Fitting a helical minibinder to a Nocardia DUF1801 protein

This site asks a binder to handle oily and charged chemistry side by side. The target, a DUF1801 domain-containing protein from Nocardia cyriacigeorgica, presents aromatic rings among histidines, lysines and exposed loop backbone. Covering the rings displaces water from their polar neighbours, which then need other partners. All structures and binding outcomes here are computer predictions, not measurements.

Target sequence: MTAKPTTVDTYIAGFPDDVRPVLNGLRATIRATLPDAEETIRYDIPTYRLHDHNVVHFAGWKHHISLYPVPEGDAELTRALARYQTGKGTLKFPLGEPIPEELIIRIVTLLAER

Starting binder: QRKEINKEIRELLFEIKSELSERFYERLDRLYENGEIDEEEFDELEDLFEEIADDFFSEIFYLELND

The predicted pose of the binder on its target:
């Protein structure tokens, strides 16, 4: 069995060449949005923490990237997230499409404020 | 104290999910290596398991958000 990743660097390194740039792009957006957050691994996936709580997680899959959890917000936010939301707690971003950077920034900012 | 208990339960559920994931891939790899399933069947089963794992994270982090 392959050792589980302990850093986001080693987590991303385990993905195919065509997925790694997408994950690194998402990583960069989150780090720029939350420059004071601790970047770590929780539940075997990249996790960003502020103070003493988890703010946001992401995971790579064969066909998409997932971001967790879904932030609470008004109707405008709910409509903006609708095409990406699966169930009550996951935002899925297909790998065949550009990742919506402005929306990611908004999501991450809202999660950090809670 | 309740929040600490909830956190321990979520961590236990993740440990269980991790063990199931390891067993699933060990068995799937064995079937493929033995020629009992082909690459297309392997990919289809892997896709199914990824949906289950993604849903697991969804539920866990939904509970965490509401804690």
């Amino acid at each position: 069995m392959t050792a589980k990743p302990t850093t986001v660097d080693t987590y991303i390194a385990g993905f195919p060449d065509d997925v790694r740039p997408v994950l690194n792009g998402l990583r960069a957006t989150i780090r720029a949005t939350l420059p004071d957050a601790e970047e770590t691994i929780r539940y075997d996936i990249p996790t960003y923490r502020l103070h003493d709580h988890n703010v946001v997680h992401f995971a790579g899959w064969k066909h998409h990237i997932s971001l967790y959890p879904v932030p609470e917000g008004d109707a405008e936010l709910t409509r903006a997230l609708a095409r990406y939301q699966t169930g009550k707690g996951t935002l899925k971003f297909p790998l065949g499409e550009p990742i919506p950077e402005e929306l990611i920034i908004r999501i991450v900012t809202l999660l950090a404020e809670r | 104290q309740r929040k600490e208990i909830n956190k321990e339960i979520r961590e236990l559920l993740f440990e269980i999910k991790s063990e199931l994931s390891e067993r699933f891939y060990e068995r799937l790899d064995r079937l493929y290596e033995n020629g009992e399933i082909d690459e297309e069947e392997f990919d289809e089963l892997e896709d199914l398991f990824e949906e289950i794992a993604d849903d697991f994270f969804s539920e866990i982090f939904y509970l965490e958000l509401n804690d």

The 67-residue binder makes most of its contacts through helix 2, with help from helix 1. Every edit is to the binder, and each mutant is compared with the current lead, initially the starting design.

We begin with E50→Q on helix 2, where the glutamate lies against target W61 and K62 and hydrogen-bonds to the K62 backbone. Predicted affinity is essentially unchanged. Glutamine keeps these contacts, suggesting that the negative charge is dispensable. The edit is not retained.

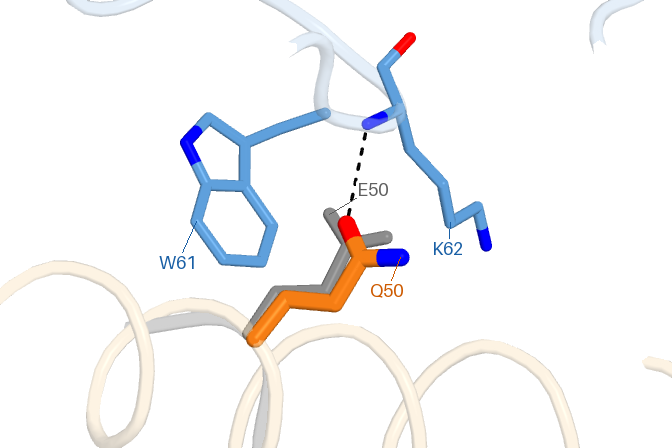
E50→Q beside target W61 and K62, with the old side chain gray, the new one orange and target residues blue. Here and below, any dashes link polar atoms that lie close in one sampled model; the discussion ignores those that don't recur across predictions.

E50→N/D54→Q shortens that glutamate and replaces an aspartate that touches target W61, hydrogen-bonds to H64, S66 and Y68, and forms a salt bridge with K92. This mutant is predicted to bind about as strongly as the current lead, which stays. N50 loses target K62, while Q54 keeps W61 and bonds only to H64 and K92. New contacts from binder R10 and I60 to target Y43 may offset the losses.

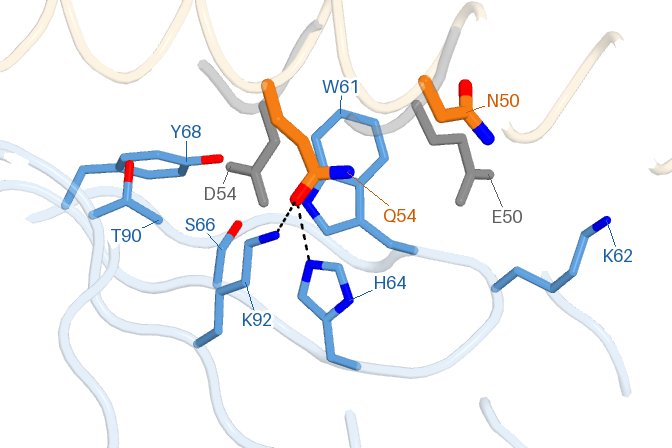
E50→N/D54→Q with target W61, K62, H64, S66, Y68, T90 and K92.

L65→I alters a leucine near the end of helix 2 that rests on target P69 and R114. Against the current lead, modelled binding is equivalent. Isoleucine touches both residues and adds a backbone hydrogen bond to R114, so either branched shape seems tolerable. Leucine remains.

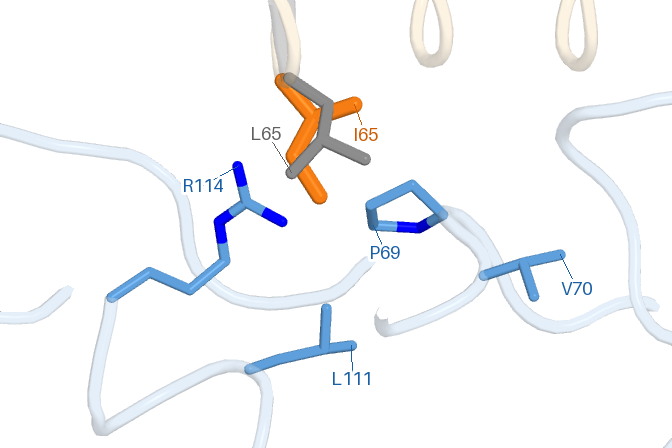
L65→I near target P69, V70, L111 and R114.

F61→D puts an acid in place of a ring nestled among target Y43, I45, H57 and Y68. Carrying it, the binder is expected to attach less firmly, and no reliable bound arrangement emerges. Aspartate probably covers too little of this largely nonpolar patch and is costly to strip of water.

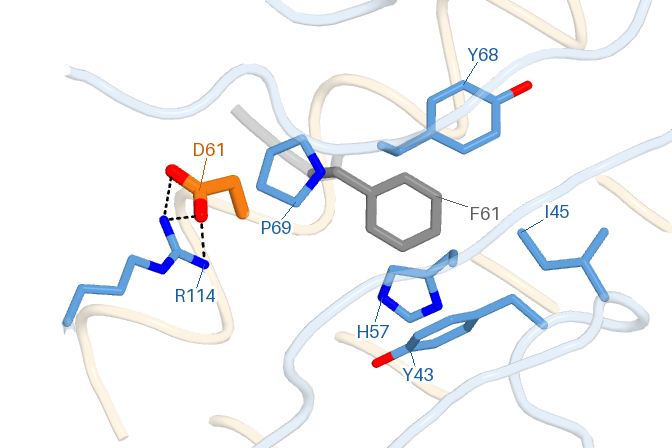
F61→D with target Y43, I45, H57, Y68, P69 and R114.

E50→M returns to the glutamate beside target W61 and K62. This edit is predicted to reduce affinity. Methionine touches W61 but loses K62, and binder D43 loses its backbone bond to that lysine. Since asparagine also loses K62 in a tolerated pair, the missing contact may not be the whole explanation; a polar side chain may simply suit this spot better.

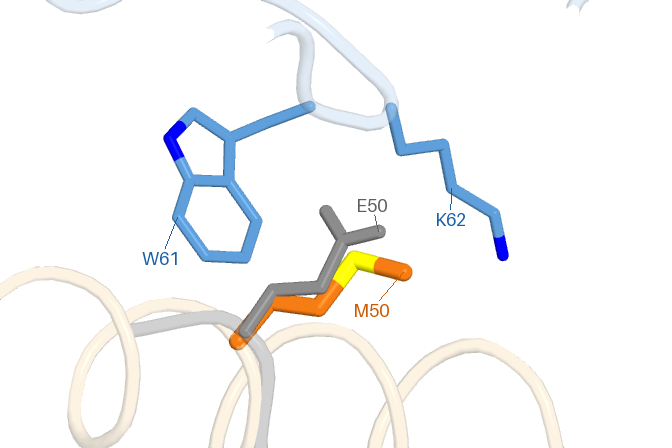
E50→M beside target W61 and K62.

F14→E/E22→R changes helix 1, where F14 covers target Y43 and D44 and E22 pairs with target K4. The pair lowers predicted affinity. E14 touches only Y43, and R22 finds no lasting partner. An acid near target D44 and a base near K4 could both be unfavorable, but their effects cannot be separated.

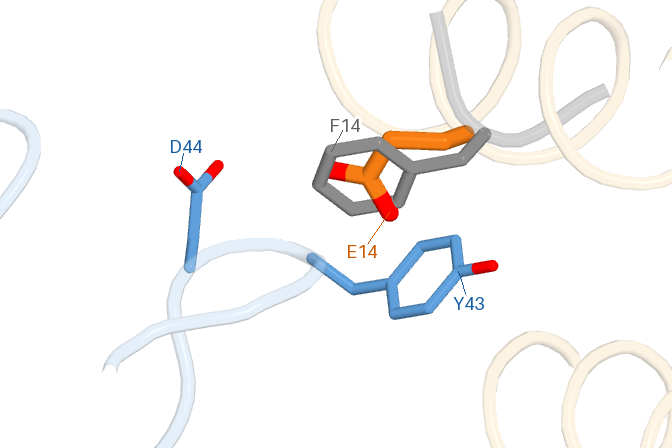
F14→E with target Y43 and D44.

L65→A trims the leucine lying on target P69 and R114. The mutant is predicted to engage the target more strongly and becomes the current lead. Alanine keeps only the P69 contact, so the contacts do not explain the gain. Its small size and preference for helices may let this end settle more comfortably.

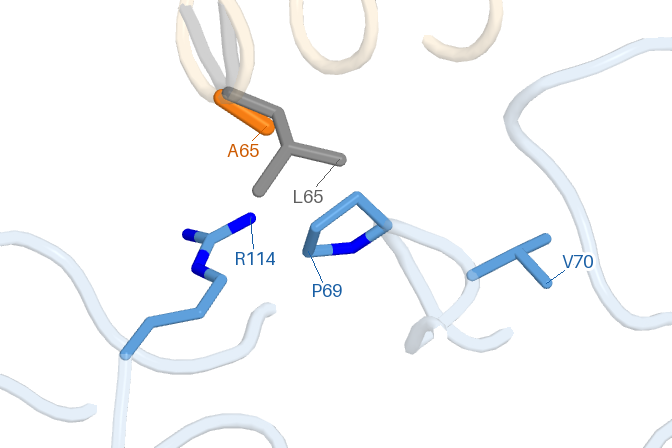
L65→A near target P69, V70 and R114.

S58→D replaces a helix 2 serine that hydrogen-bonds to target T90 and the backbone of G89. Modelled binding is stronger than the current lead's, and D58 is carried forward with A65. Aspartate touches target G87 and bonds to the backbone of K88, G89 and T90, as well as the T90 side chain. A carboxylate can accept hydrogen bonds from several backbone NH groups at once, which likely suits this loop.

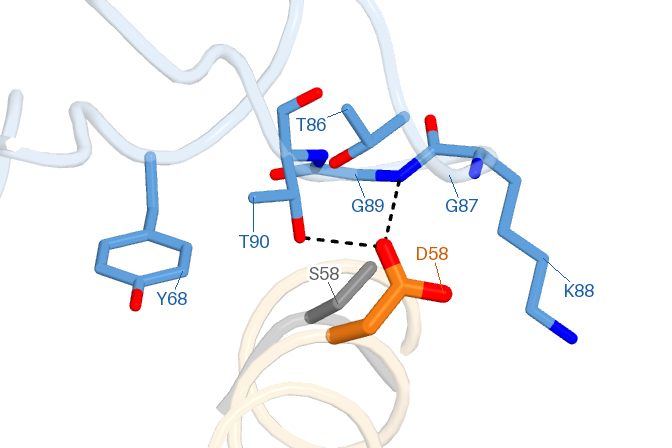
S58→D with target Y68, T86, G87, K88, G89 and T90.

D43→S removes a helix 2 acid that holds target K62 through a salt bridge and a backbone hydrogen bond. The binder is expected to attach with about equal firmness, so D43 stays. Serine keeps the backbone bond and trades the salt bridge for a hydrogen bond. Binder E46 and D47 probably supply enough negative charge nearby.

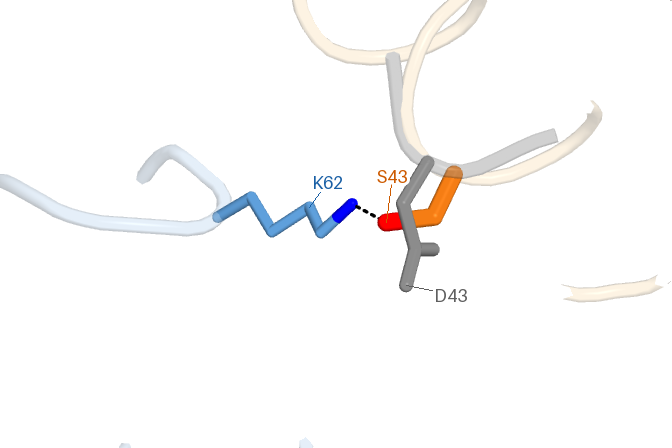
D43→S beside target K62.

R10→M/E50→Q changes a helix 1 arginine, hydrogen-bonded to target Y43 in the current lead, along with the glutamate at target W61 and K62. Predicted affinity falls sharply. Q50 keeps W61 and the K62 backbone bond, but M10 has no steady partner, and binder I60 slips off target Y43. Because E50→Q alone is neutral in the starting design, suspicion falls on losing arginine, though the background now differs.

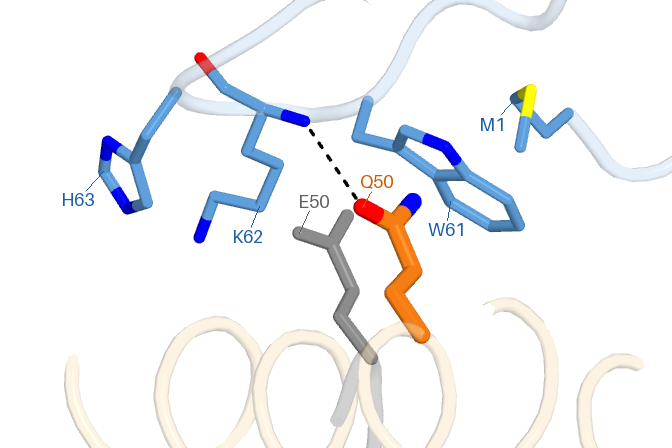
E50→Q with target M1, W61, K62 and H63.

D54→H/A65→L replaces the aspartate contacting target W61, H64, Y68 and K92 and the alanine at target P69 and R114. Together they lower predicted affinity. Histidine leans on W61 and K92 without the hydrogen bonds or salt bridge, while leucine again packs against R114. Lost polar bonds may matter, but undoing the favorable alanine edit could also account for the decline.

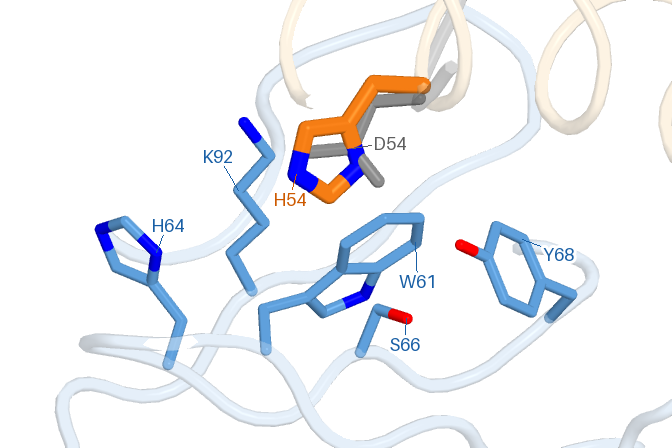
D54→H with target W61, H64, S66, Y68 and K92.

R10→K/F61→Y makes conservative changes to the arginine bonded to target Y43 and the ring among target Y43, I45, H57 and Y68. The mutant is predicted to bind far less strongly than the current lead, and the complex cannot be modelled with confidence. Lysine may miss arginine's bonding geometry, or the added hydroxyl may crowd the patch; neither is tested alone.

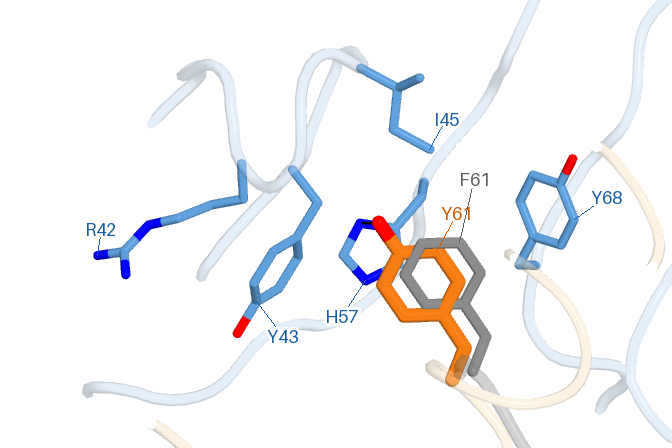
F61→Y with target R42, Y43, I45, H57 and Y68.

E59→G/I60→V edits neighbours on helix 2: E59 forms a salt bridge with target K88, and I60 touches target Y43. Compared with the current lead, modelled binding is weaker. Valine still reaches Y43, but glycine loses the lysine. Both replacements also favor helices less, so a looser helix may contribute.

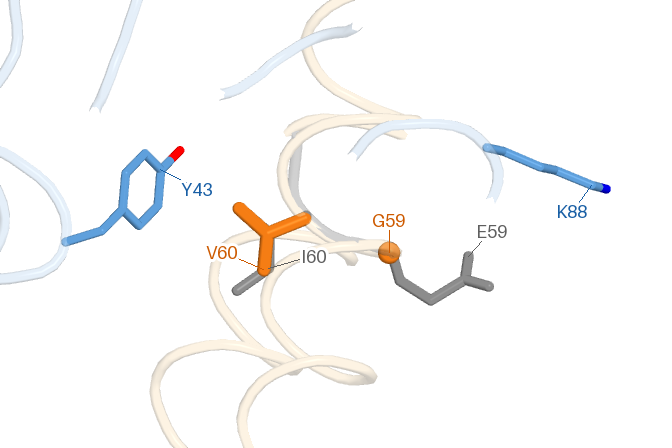
E59→G/I60→V with target Y43 and K88.

R10→A/F14→W removes the arginine bonded to target Y43 and enlarges the ring over target Y43 and D44. With these edits, the binder is expected to attach much less firmly. Tryptophan keeps both contacts, alanine makes no persistent one, and binder D54 loses its bond to target Y68. Losing arginine again accompanies a large drop, although tryptophan's bulk could share the blame.

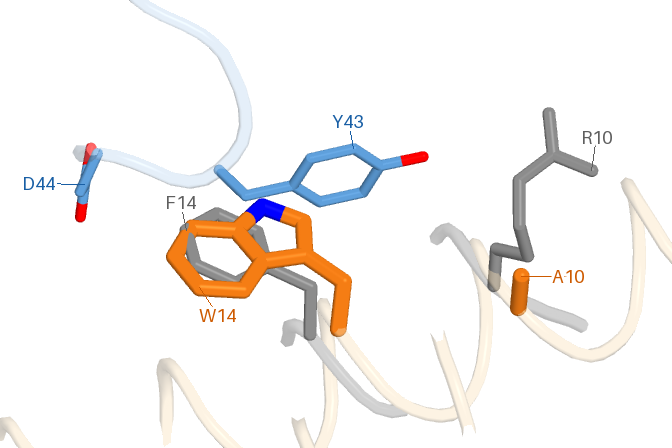
R10→A/F14→W with target Y43 and D44.

F14→R changes only the ring over target Y43 and D44. The prediction is a large loss of affinity. Arginine still touches Y43 but leaves D44 and brings its positive charge close to target K4; the binder's D54 bond to target Y68 also disappears. Repulsion and the loss of flat aromatic packing are plausible causes.

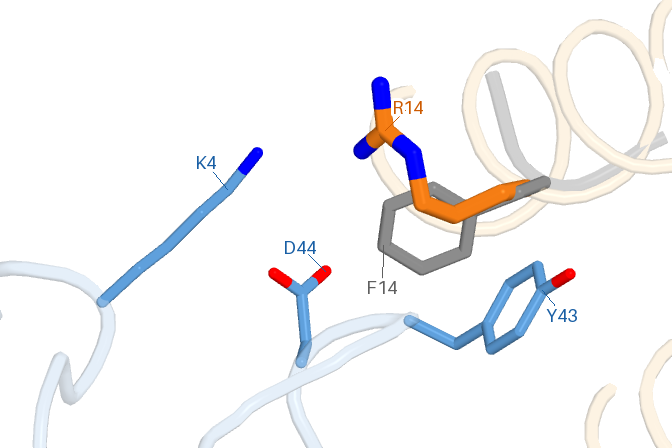
F14→R with target K4, Y43 and D44.

D47→P puts proline into helix 2, replacing an acid that pairs with target K62 and hydrogen-bonds to H63. Predicted affinity stays about the same, and the current lead stands. Proline merely rests against K62, and binder D43 loses its backbone bond there. Tolerance of a residue that usually disrupts helices suggests that this edge of the interface is forgiving.

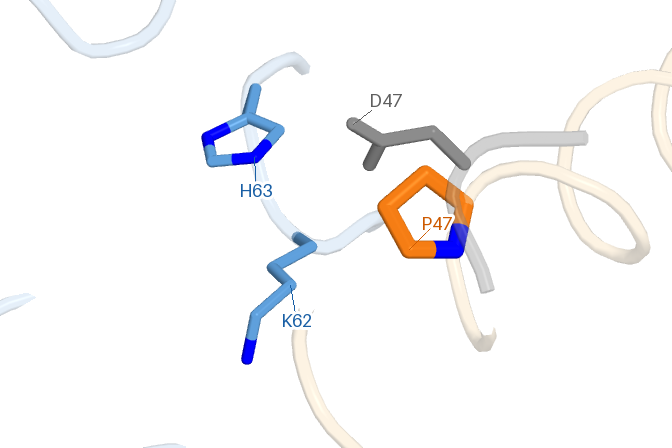
D47→P beside target K62 and H63.

S21→T/F57→Y changes a helix 1 serine with no regular target contact and a helix 2 ring set against target I45, W61 and Y68. This mutant is predicted to bind more strongly and becomes the current lead. Tyrosine preserves the packing and adds a hydrogen bond to the backbone of target Y43, while T21 still has no steady partner. The new bond is the likelier cause, but an indirect contribution from threonine remains possible.

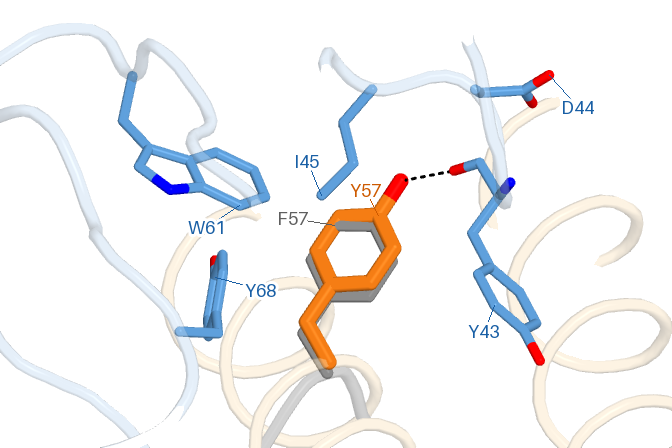
F57→Y with target Y43, D44, I45, W61 and Y68.

F14→L/D54→E replaces the ring on target Y43 and D44 and lengthens the aspartate now bonded to target W61, H64, S66, Y68 and K92. Modelled binding is far weaker than the current lead's. Leucine touches only Y43, and binder R10 loses its bond to that tyrosine. Glutamate keeps W61 packing, H64 and K92 but loses S66 and Y68. Extra length alone is a doubtful explanation, since the earlier pair containing Q54 is tolerated.

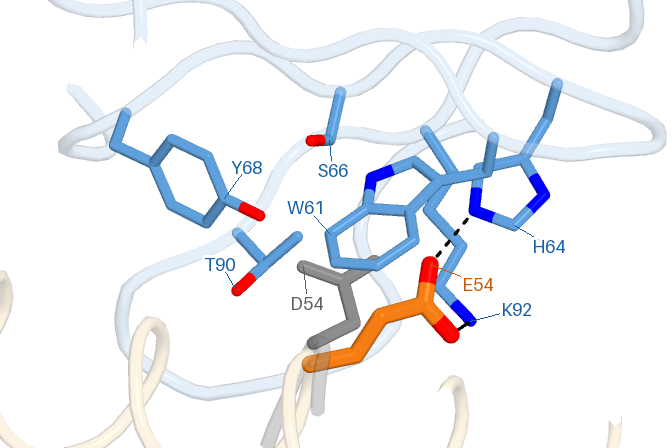
D54→E with target W61, H64, S66, Y68, T90 and K92.

The best design overall carries S21→T/F57→Y/S58→D/L65→A. It is predicted to bind far better than the starting design, with a confidently modelled interface.

Final binder: QRKEINKEIRELLFEIKSELTERFYERLDRLYENGEIDEEEFDELEDLFEEIADDFYDEIFYLEAND

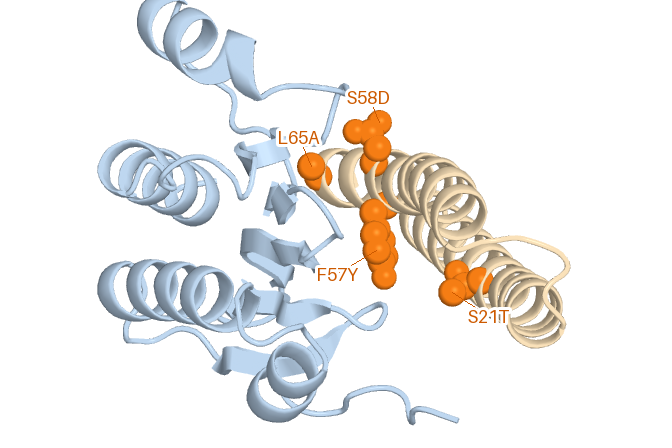
The final complex, with the target pale blue, the binder pale orange and side chains that differ from the start as orange spheres.

The predictions favor an aromatic center on helix 2: phenylalanine at binder position 61 against target Y43, I45, H57 and Y68, and tyrosine at 57, where a hydroxyl can reach the target backbone. Beside it they favor aspartate at 58 for the target's G87 to T90 loop and small alanine at 65 by target P69. Aspartate at binder 54 serves the polar cluster of target H64, S66, Y68 and K92, although glutamine may substitute.

On helix 1, the predictions favor keeping R10 and F14 against target Y43, with the caution that R10 is only ever changed alongside another edit. Binder positions 43, 47 and 50, around target K62, can each give up their charge, though 50 seems best kept polar. The changes to avoid are an acid at binder 61, arginine at 14, methionine at 50 and, less certainly, removing R10 or trimming E59 and I60 together.